Scientist: This site on 2-amino-4-hydroxy-6-hydroxymethyldihydropteridine diphosphokinase from Eubacteriales mixes greasy side chains, charges and exposed backbone across a helix, strands and the C-terminal tail. How does a 67-residue helical minibinder cover such a surface without stranding polar groups away from water?

The target is: MKAEEAYIALGSNIGNRFENIQNAIKAISMIENTTVIKLSKIYETDPVGYVEQDKFLNMVVKIKTGLDPWALLERLQNIEIMLKRERTIRWGPRTIDLDILTYDDLVLNHPKLTIPHPEMLKRAFVLIPLRDIDPNIKFNGIGIDDYIKNCSDRHTVVLYKAFI

The starting binder is: MSKKEKEKKLKEKIDMIKYLIKLAKIQIKKFIEDFKKNGSHSKKEIKEFIEFLIQIDEEIIKTLKED

Modelled complex:
Amino acid sequence: MKAEEAYIALGSNIGNRFENIQNAIKAISMIENTTVIKLSKIYETDPVGYVEQDKFLNMVVKIKTGLDPWALLERLQNIEIMLKRERTIRWGPRTIDLDILTYDDLVLNHPKLTIPHPEMLKRAFVLIPLRDIDPNIKFNGIGIDDYIKNCSDRHTVVLYKAFI
Amino acid sequence: MSKKEKEKKLKEKIDMIKYLIKLAKIQIKKFIEDFKKNGSHSKKEIKEFIEFLIQIDEEIIKTLKED
């Protein structure tokens, strides 16, 4: 069976954020032809200039999957919908955000799906947990530590839990 | 710490351990199902599976020692 490796970013800033992260990990682990390989630590980020009071919890998981990127995207979107708090959903913020960061060495530029994720290299709240599980990863020949050093949000990312 | 706070912390600890065990059980079932389906696992797949179980086990121990 041919399997591809992917990194998935998880974020939650509404409700019981930790429980939302836990439920998302479990749901990802139940995706068909998909196995969770490694979990990052969980981090809390201080939203700068926000009116909202709640901070984000962020983490990254590494998976192995037999799904193509579009099928994987669909499954992650279904999880986001399923984990919303309210059955009669209004146009409001999500309980959980699930983003494909990378999918093996694939470069995909499509309006509905861009891989690698276009904002990941600017976001310490993504890169710091990613470093937990792949400290030697490089983008454009540049190591992850160098990207983290240049993130404006790098000092707002604080360890929340070592592992879930 | 009040009695109520101690009971809440113990419940949270138990809930975390239950969650970790359930997550491990899901991965074990998938590993067995993949073996039944494919007849084998690669060395890389076996290593990753064992390392994931070790990661879960380490977190259970850490949760038990937490104070």

Colleague: We can compare each variant with the template, meaning the best design so far. All structures and effects here are computed predictions, untested by experiment.

Scientist: What does E59M do, in the binder's second helix?

Colleague: Predicted binding is stronger, and this becomes the template. Glu59 touches only the target's Phe163, whereas methionine also reaches Leu39 and Ile164. A flexible, uncharged chain probably suits that hydrophobic cluster better than a carboxylate.

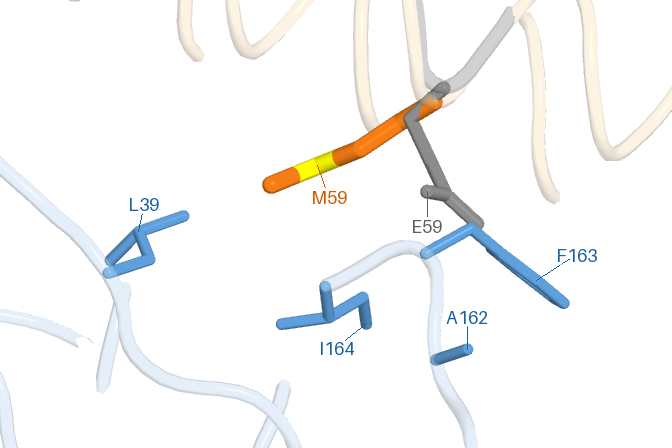
E59M beside target Leu39, Phe163 and Ile164, with the old side chain gray, the new one orange and target residues blue. Each close-up shows one of several predicted models, with close polar atoms joined by dashes; the discussion ignores those that don't recur across predictions.

Scientist: And F52L, on the same helix?

Colleague: It underperforms in silico. Phe52 spans Val36, Ile37 and Leu39 on a target strand. Leucine keeps the first two but misses Leu39, suggesting that this position needs reach as well as hydrophobicity.

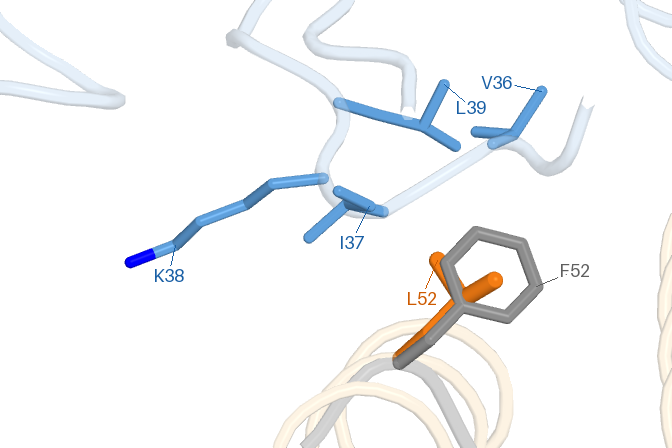
F52L against target Val36 through Leu39.

Scientist: What about I26M+E66L, in the first helix and the terminal loop?

Colleague: The calculation disfavors the pair. Met26 keeps isoleucine's target partners, Lys26, Ser29 and Met30, while position 66 trades target Phe163 for Ile164. Binder Lys22 and Leu23 lose their packing against target Lys26, and binder Met59 loses Ile164. Either mutation could be responsible.

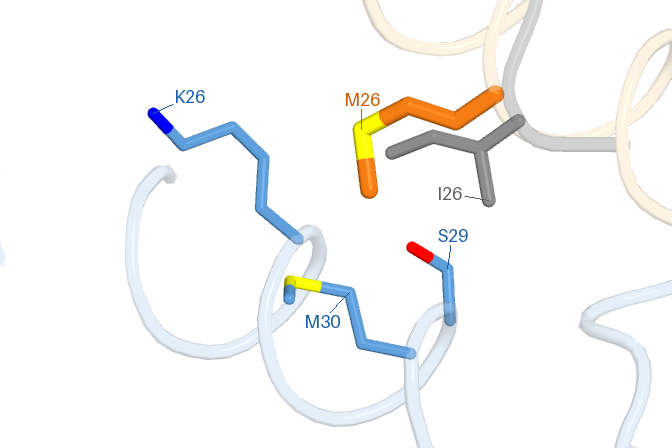
I26M near target Lys26, Ser29 and Met30.

Scientist: How does Q55E fare?

Colleague: Predicted binding is weaker. Gln55, in the second helix, rests against target Leu39 and hydrogen-bonds to its backbone; glutamate holds no lasting contact. The shapes are similar, but a carboxylate lacks the amide's hydrogen-bond donor, which is the likely problem.

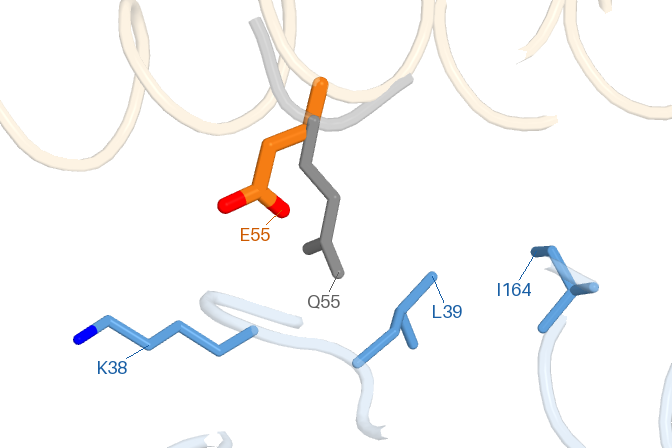
Q55E with target Lys38, Leu39 and Ile164.

Scientist: What happens with Y19T+Q27F, both in the first helix?

Colleague: It is computed to be highly unfavorable. In the template, Tyr19 and Gln27 hydrogen-bond to the backbone of target Gln22 and Val36, respectively. The variant cannot be placed reliably on the target, so its contacts are unknown and the two effects cannot be separated.

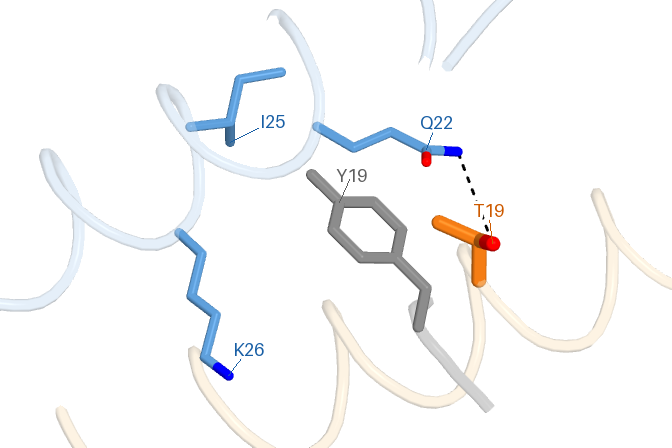
Y19T with target Gln22, Ile25 and Lys26.

Scientist: And Y19F+M59Y?

Colleague: Predicted binding is much weaker. Phe19 lies against target Gln22 and Ile25 but has no hydroxyl for the backbone hydrogen bond. Tyr59 retains methionine's partners and adds a bond to the backbone of target Leu39. The missing hydroxyl at 19 or the extra bulk at 59 could outweigh that addition.

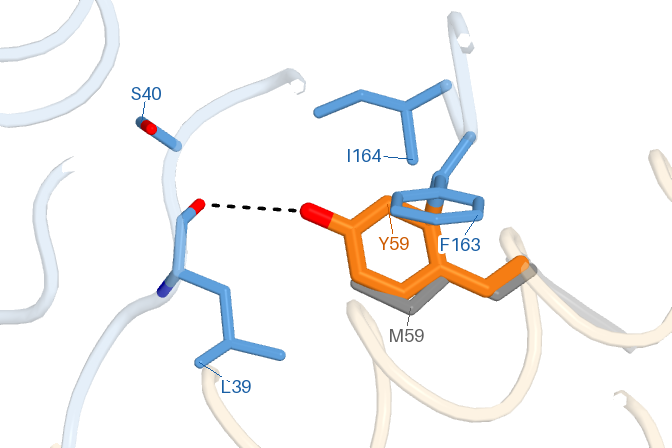
M59Y among target Leu39, Ser40, Phe163 and Ile164.

Scientist: What does E66D change?

Colleague: Predicted binding stays about the same, so the template keeps glutamate. The shorter aspartate gives up the contact with target Phe163, which suggests that this loop contact contributes little.

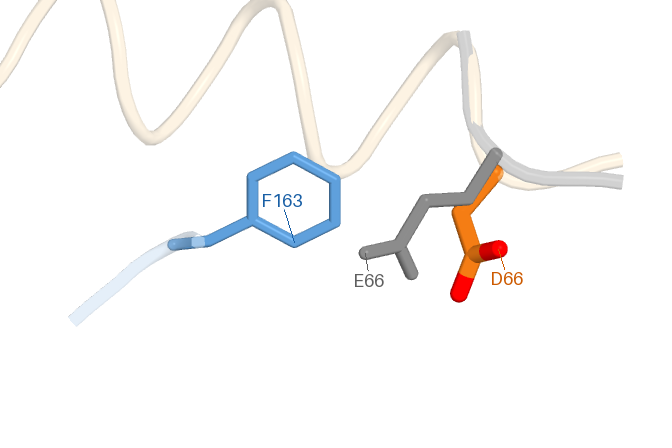
E66D with target Phe163.

Scientist: How about K37Q, in the first helix?

Colleague: The calculation finds it essentially neutral, and it is not retained. Binder Lys37 only grazes target Asn33, and glutamine finds no steady partner, as might be expected at the interface's edge.

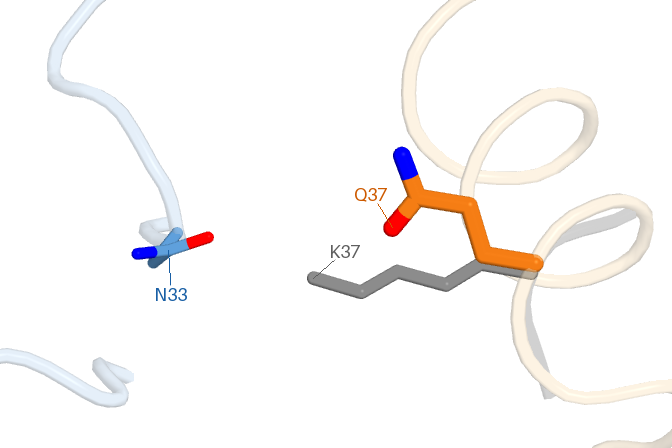
K37Q with target Asn33.

Scientist: What comes of L23F+K44H, one in each helix?

Colleague: It underperforms badly in silico. The template's Leu23 sits against target Ile25 and Lys26, and its Lys44 forms a salt bridge with target Glu5. Phenylalanine might crowd the target helix, and mostly neutral histidine might forfeit the bridge, but without a dependable model of the complex both are guesses.

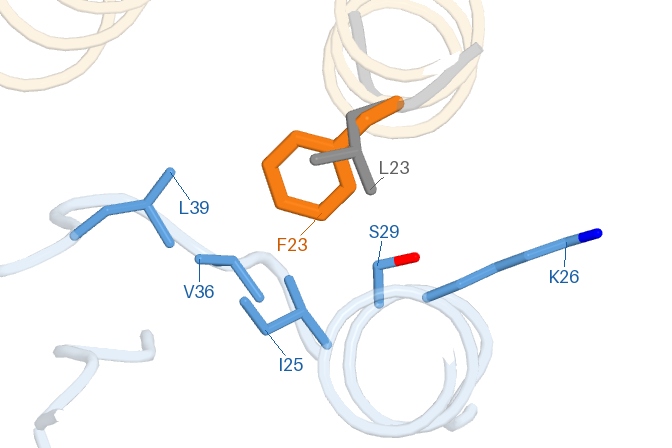
L23F with target Ile25, Lys26, Ser29, Val36 and Leu39.

Scientist: And D34R+E45P?

Colleague: That pair is computed to be unfavorable. Position 34, in the first helix, only brushes the target before and after, while Pro45 loses a faint contact with target Lys64. Binder Lys44 now lies near that same positive charge, and binder Glu48 leaves target Ile37. Proline may distort the second helix, though its effect is not isolated.

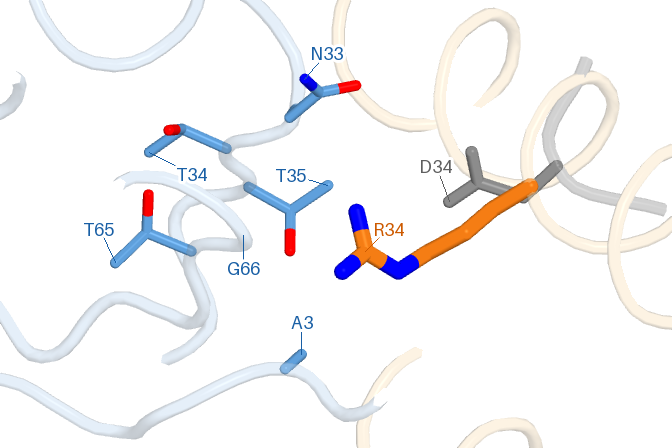
D34R near target Ala3, Asn33 and Thr35.

Scientist: What about Y19I+M59V?

Colleague: The calculation strongly disfavors it and gives no trustworthy bound arrangement. Isoleucine cannot reproduce tyrosine's hydrogen bond to target Gln22, and valine may be too short to span target Leu39, Phe163 and Ile164. Either or both could matter.

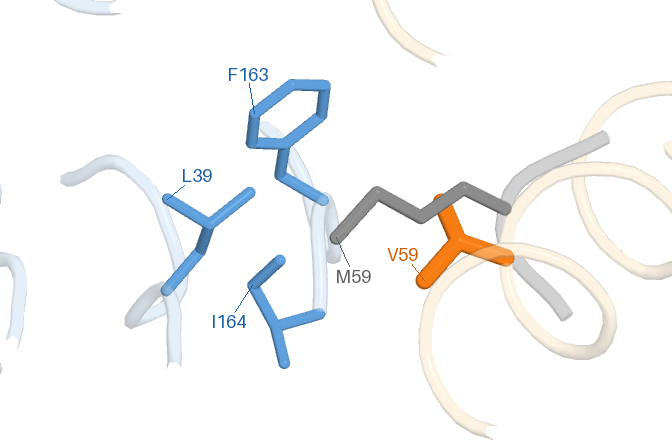
M59V with target Leu39, Phe163 and Ile164.

Scientist: What does Y19L do alone?

Colleague: Predicted binding is far weaker. Leucine still touches target Gln22 but makes no backbone hydrogen bond. Further along the binder helix, Leu23 and Ile26 each lose some packing, and Gln27 loses its bond to target Val36. Tyrosine's ring and hydroxyl plausibly help seat this whole helix, consistent with every variant that replaces it.

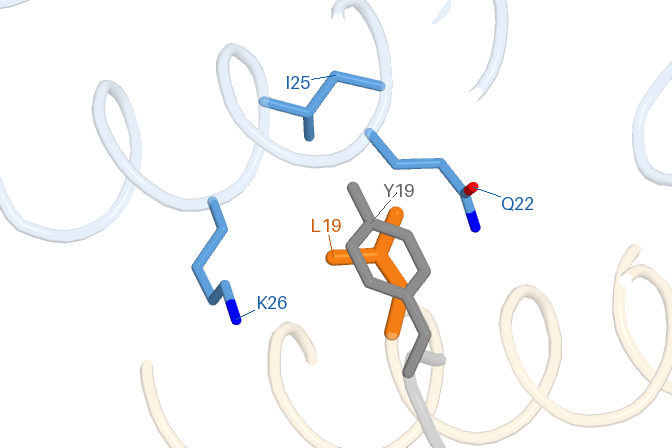
Y19L beside target Gln22, Ile25 and Lys26.

Scientist: How does D34N+E48D compare?

Colleague: It outperforms the template in silico, and both mutations carry forward. Asn34 skims target Thr35 just as aspartate does. Asp48, in the second helix, stays against target Ile37 and near the negative Glu5, but lacks the salt bridge that Glu48 makes to target Lys64 in this comparison. These contacts do not explain the gain.

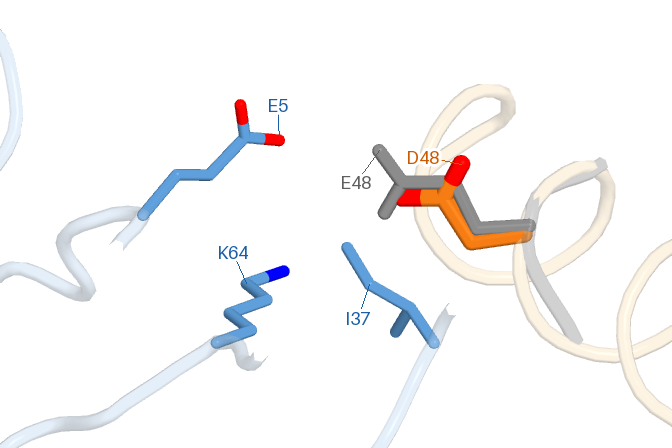
E48D among target Glu5, Ile37 and Lys64.

Scientist: And Q27F by itself?

Colleague: It is disfavored by the calculation. Gln27 lies against target Thr35 and Val36 and hydrogen-bonds to the Val36 backbone. Phenylalanine touches Thr35 and Ile37 instead, and that packing apparently cannot compensate for leaving the strand's backbone without its polar partner.

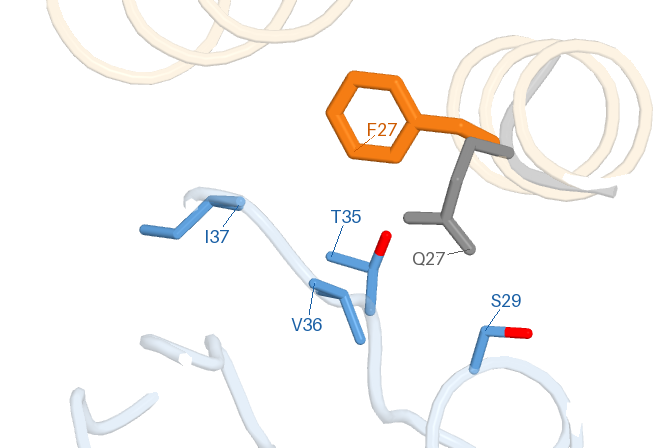
Q27F near target Ser29, Thr35, Val36 and Ile37.

Scientist: What is the result for K30I+K62R?

Colleague: Predicted binding is much weaker, and the binder's placement becomes uncertain. In the template, Lys30 reaches from the first helix to hydrogen-bond with the backbone of target Ser29, Ile31 and Thr34, where a helix ends. Binder Lys62 simply touches target Ala162. Isoleucine cannot donate those bonds, making it the likelier cause, though arginine may contribute.

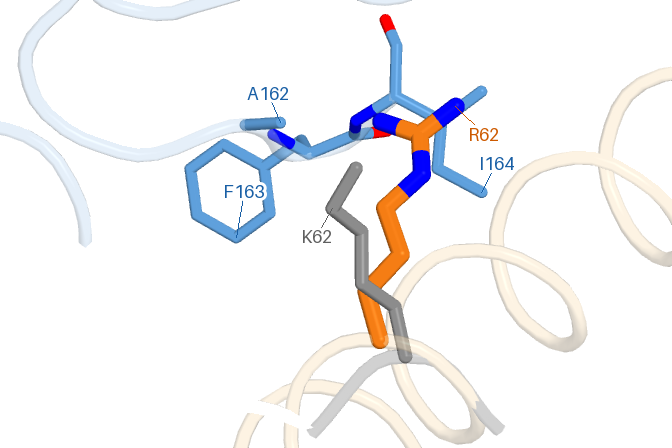
K62R, laid onto the earlier design's pose, with target Ala162, Phe163 and Ile164.

Scientist: What about M16N+E45D?

Colleague: The pair is computed to be favorable and joins the template. In the first helix, Met16's packing against target Phe18 and Phe163 gives way to a hydrogen bond from Asn16 to target Gln22. Asp45 keeps the salt bridge that Glu45 now makes with target Lys64, and binder Leu20 gains contact with target Ile164. A small polar residue may suit position 16, but neither mutation can take sole credit.

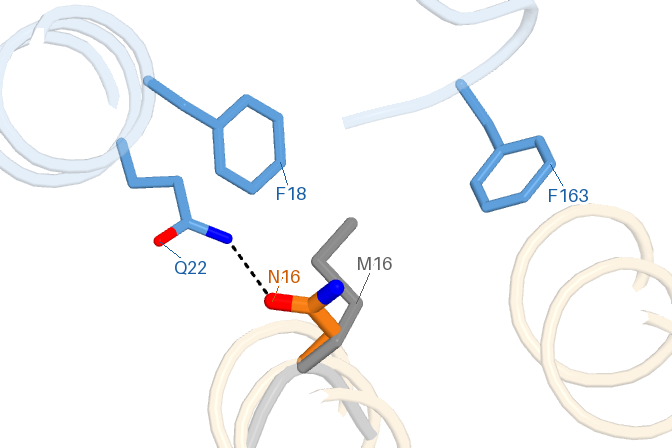
M16N with target Phe18, Gln22 and Phe163.

Scientist: And T63V, late in the second helix?

Colleague: The calculation favors it, so valine is kept. Thr63 scarcely reaches target Phe163, whereas Val63 settles against it. Swapping a hydroxyl for a methyl preserves the shape and probably gives the aromatic ring a better nonpolar neighbor.

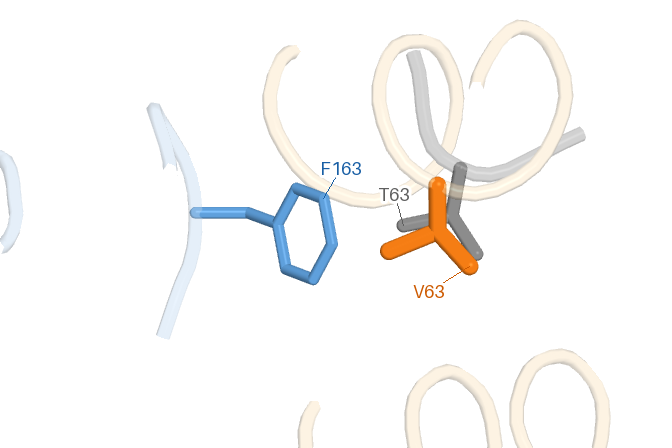
T63V beside target Phe163.

Scientist: How does I26P turn out?

Colleague: It underperforms in silico. Binder Ile26 covers target Ser29 and Met30, while proline only grazes target Lys26. Binder Gln27 and Phe52 also lose some packing. Proline offers less reach and lacks a backbone NH, so it may both uncover this patch and bend the first helix.

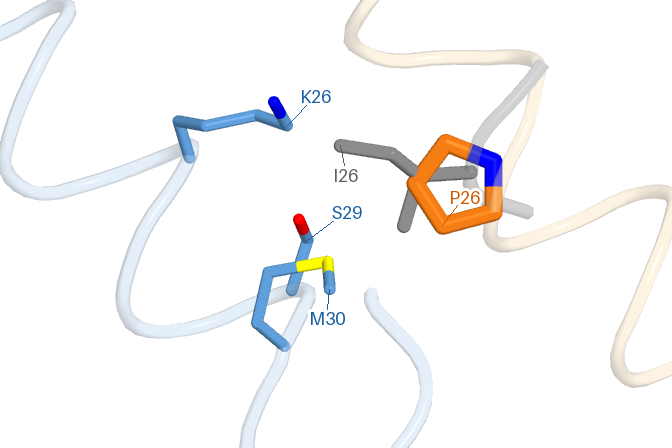
I26P near target Lys26, Ser29 and Met30.

Scientist: What does D48N+F52H do?

Colleague: It is computed to be strongly unfavorable, with no reliable bound structure. In this template Asp48 does form a salt bridge with target Lys64, and Phe52 covers target Val36, Ile37 and Leu39. Removing the charge or putting a polar ring on that greasy strand could each be costly.

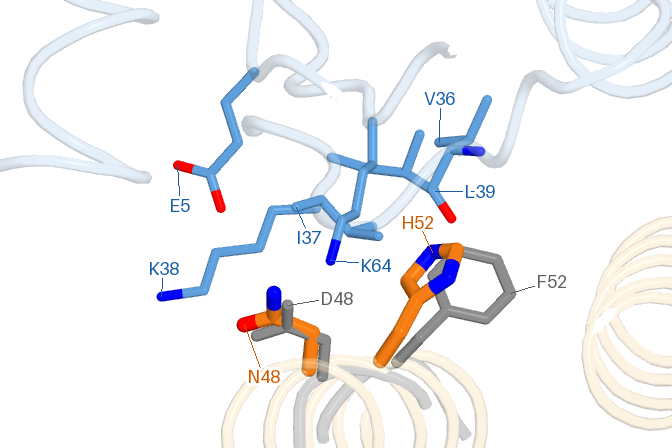
D48N+F52H with target Glu5, Val36, Ile37, Leu39 and Lys64.

Scientist: Which design is best overall?

Colleague: The one carrying M16N+D34N+E45D+E48D+E59M+T63V. Its predicted binding is much stronger than the starting binder's, and its interface is modelled with confidence.

Its sequence is: MSKKEKEKKLKEKIDNIKYLIKLAKIQIKKFIENFKKNGSHSKKDIKDFIEFLIQIDEMIIKVLKED

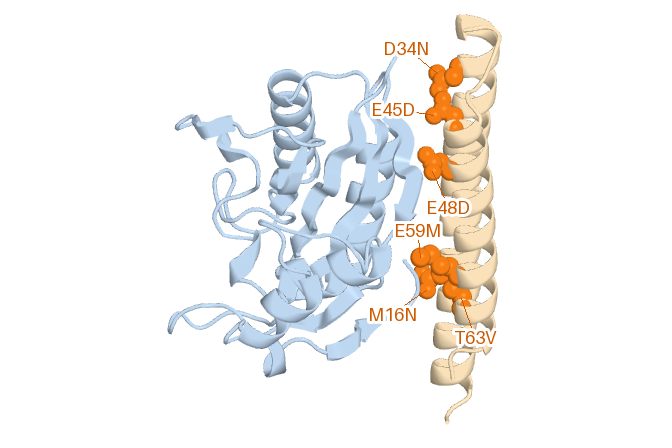
The final complex, with the target pale blue, the binder pale orange and side chains that differ from the start as orange spheres.

Scientist: So what does this target want from a binder?

Colleague: The predictions favor side chains that hydrogen-bond to its exposed backbone: binder Tyr19 above all among single mutations, then Gln27 and Gln55, and probably Lys30. Around them, they favor well-fitted nonpolar groups, with binder Ile26 on the target helix, the broad Phe52 ring on the strand, flexible Met59 between target Leu39 and the tail, and Val63 against target Phe163. The best design also has Asn16 facing target Gln22 and aspartates at 45 and 48 facing target Lys64, although that evidence comes only from paired mutations.

The predictions argue against trading backbone hydrogen bonds for hydrophobic bulk, putting an acid at 55 or 59, shrinking Phe52, or placing proline in the binder's interface helices.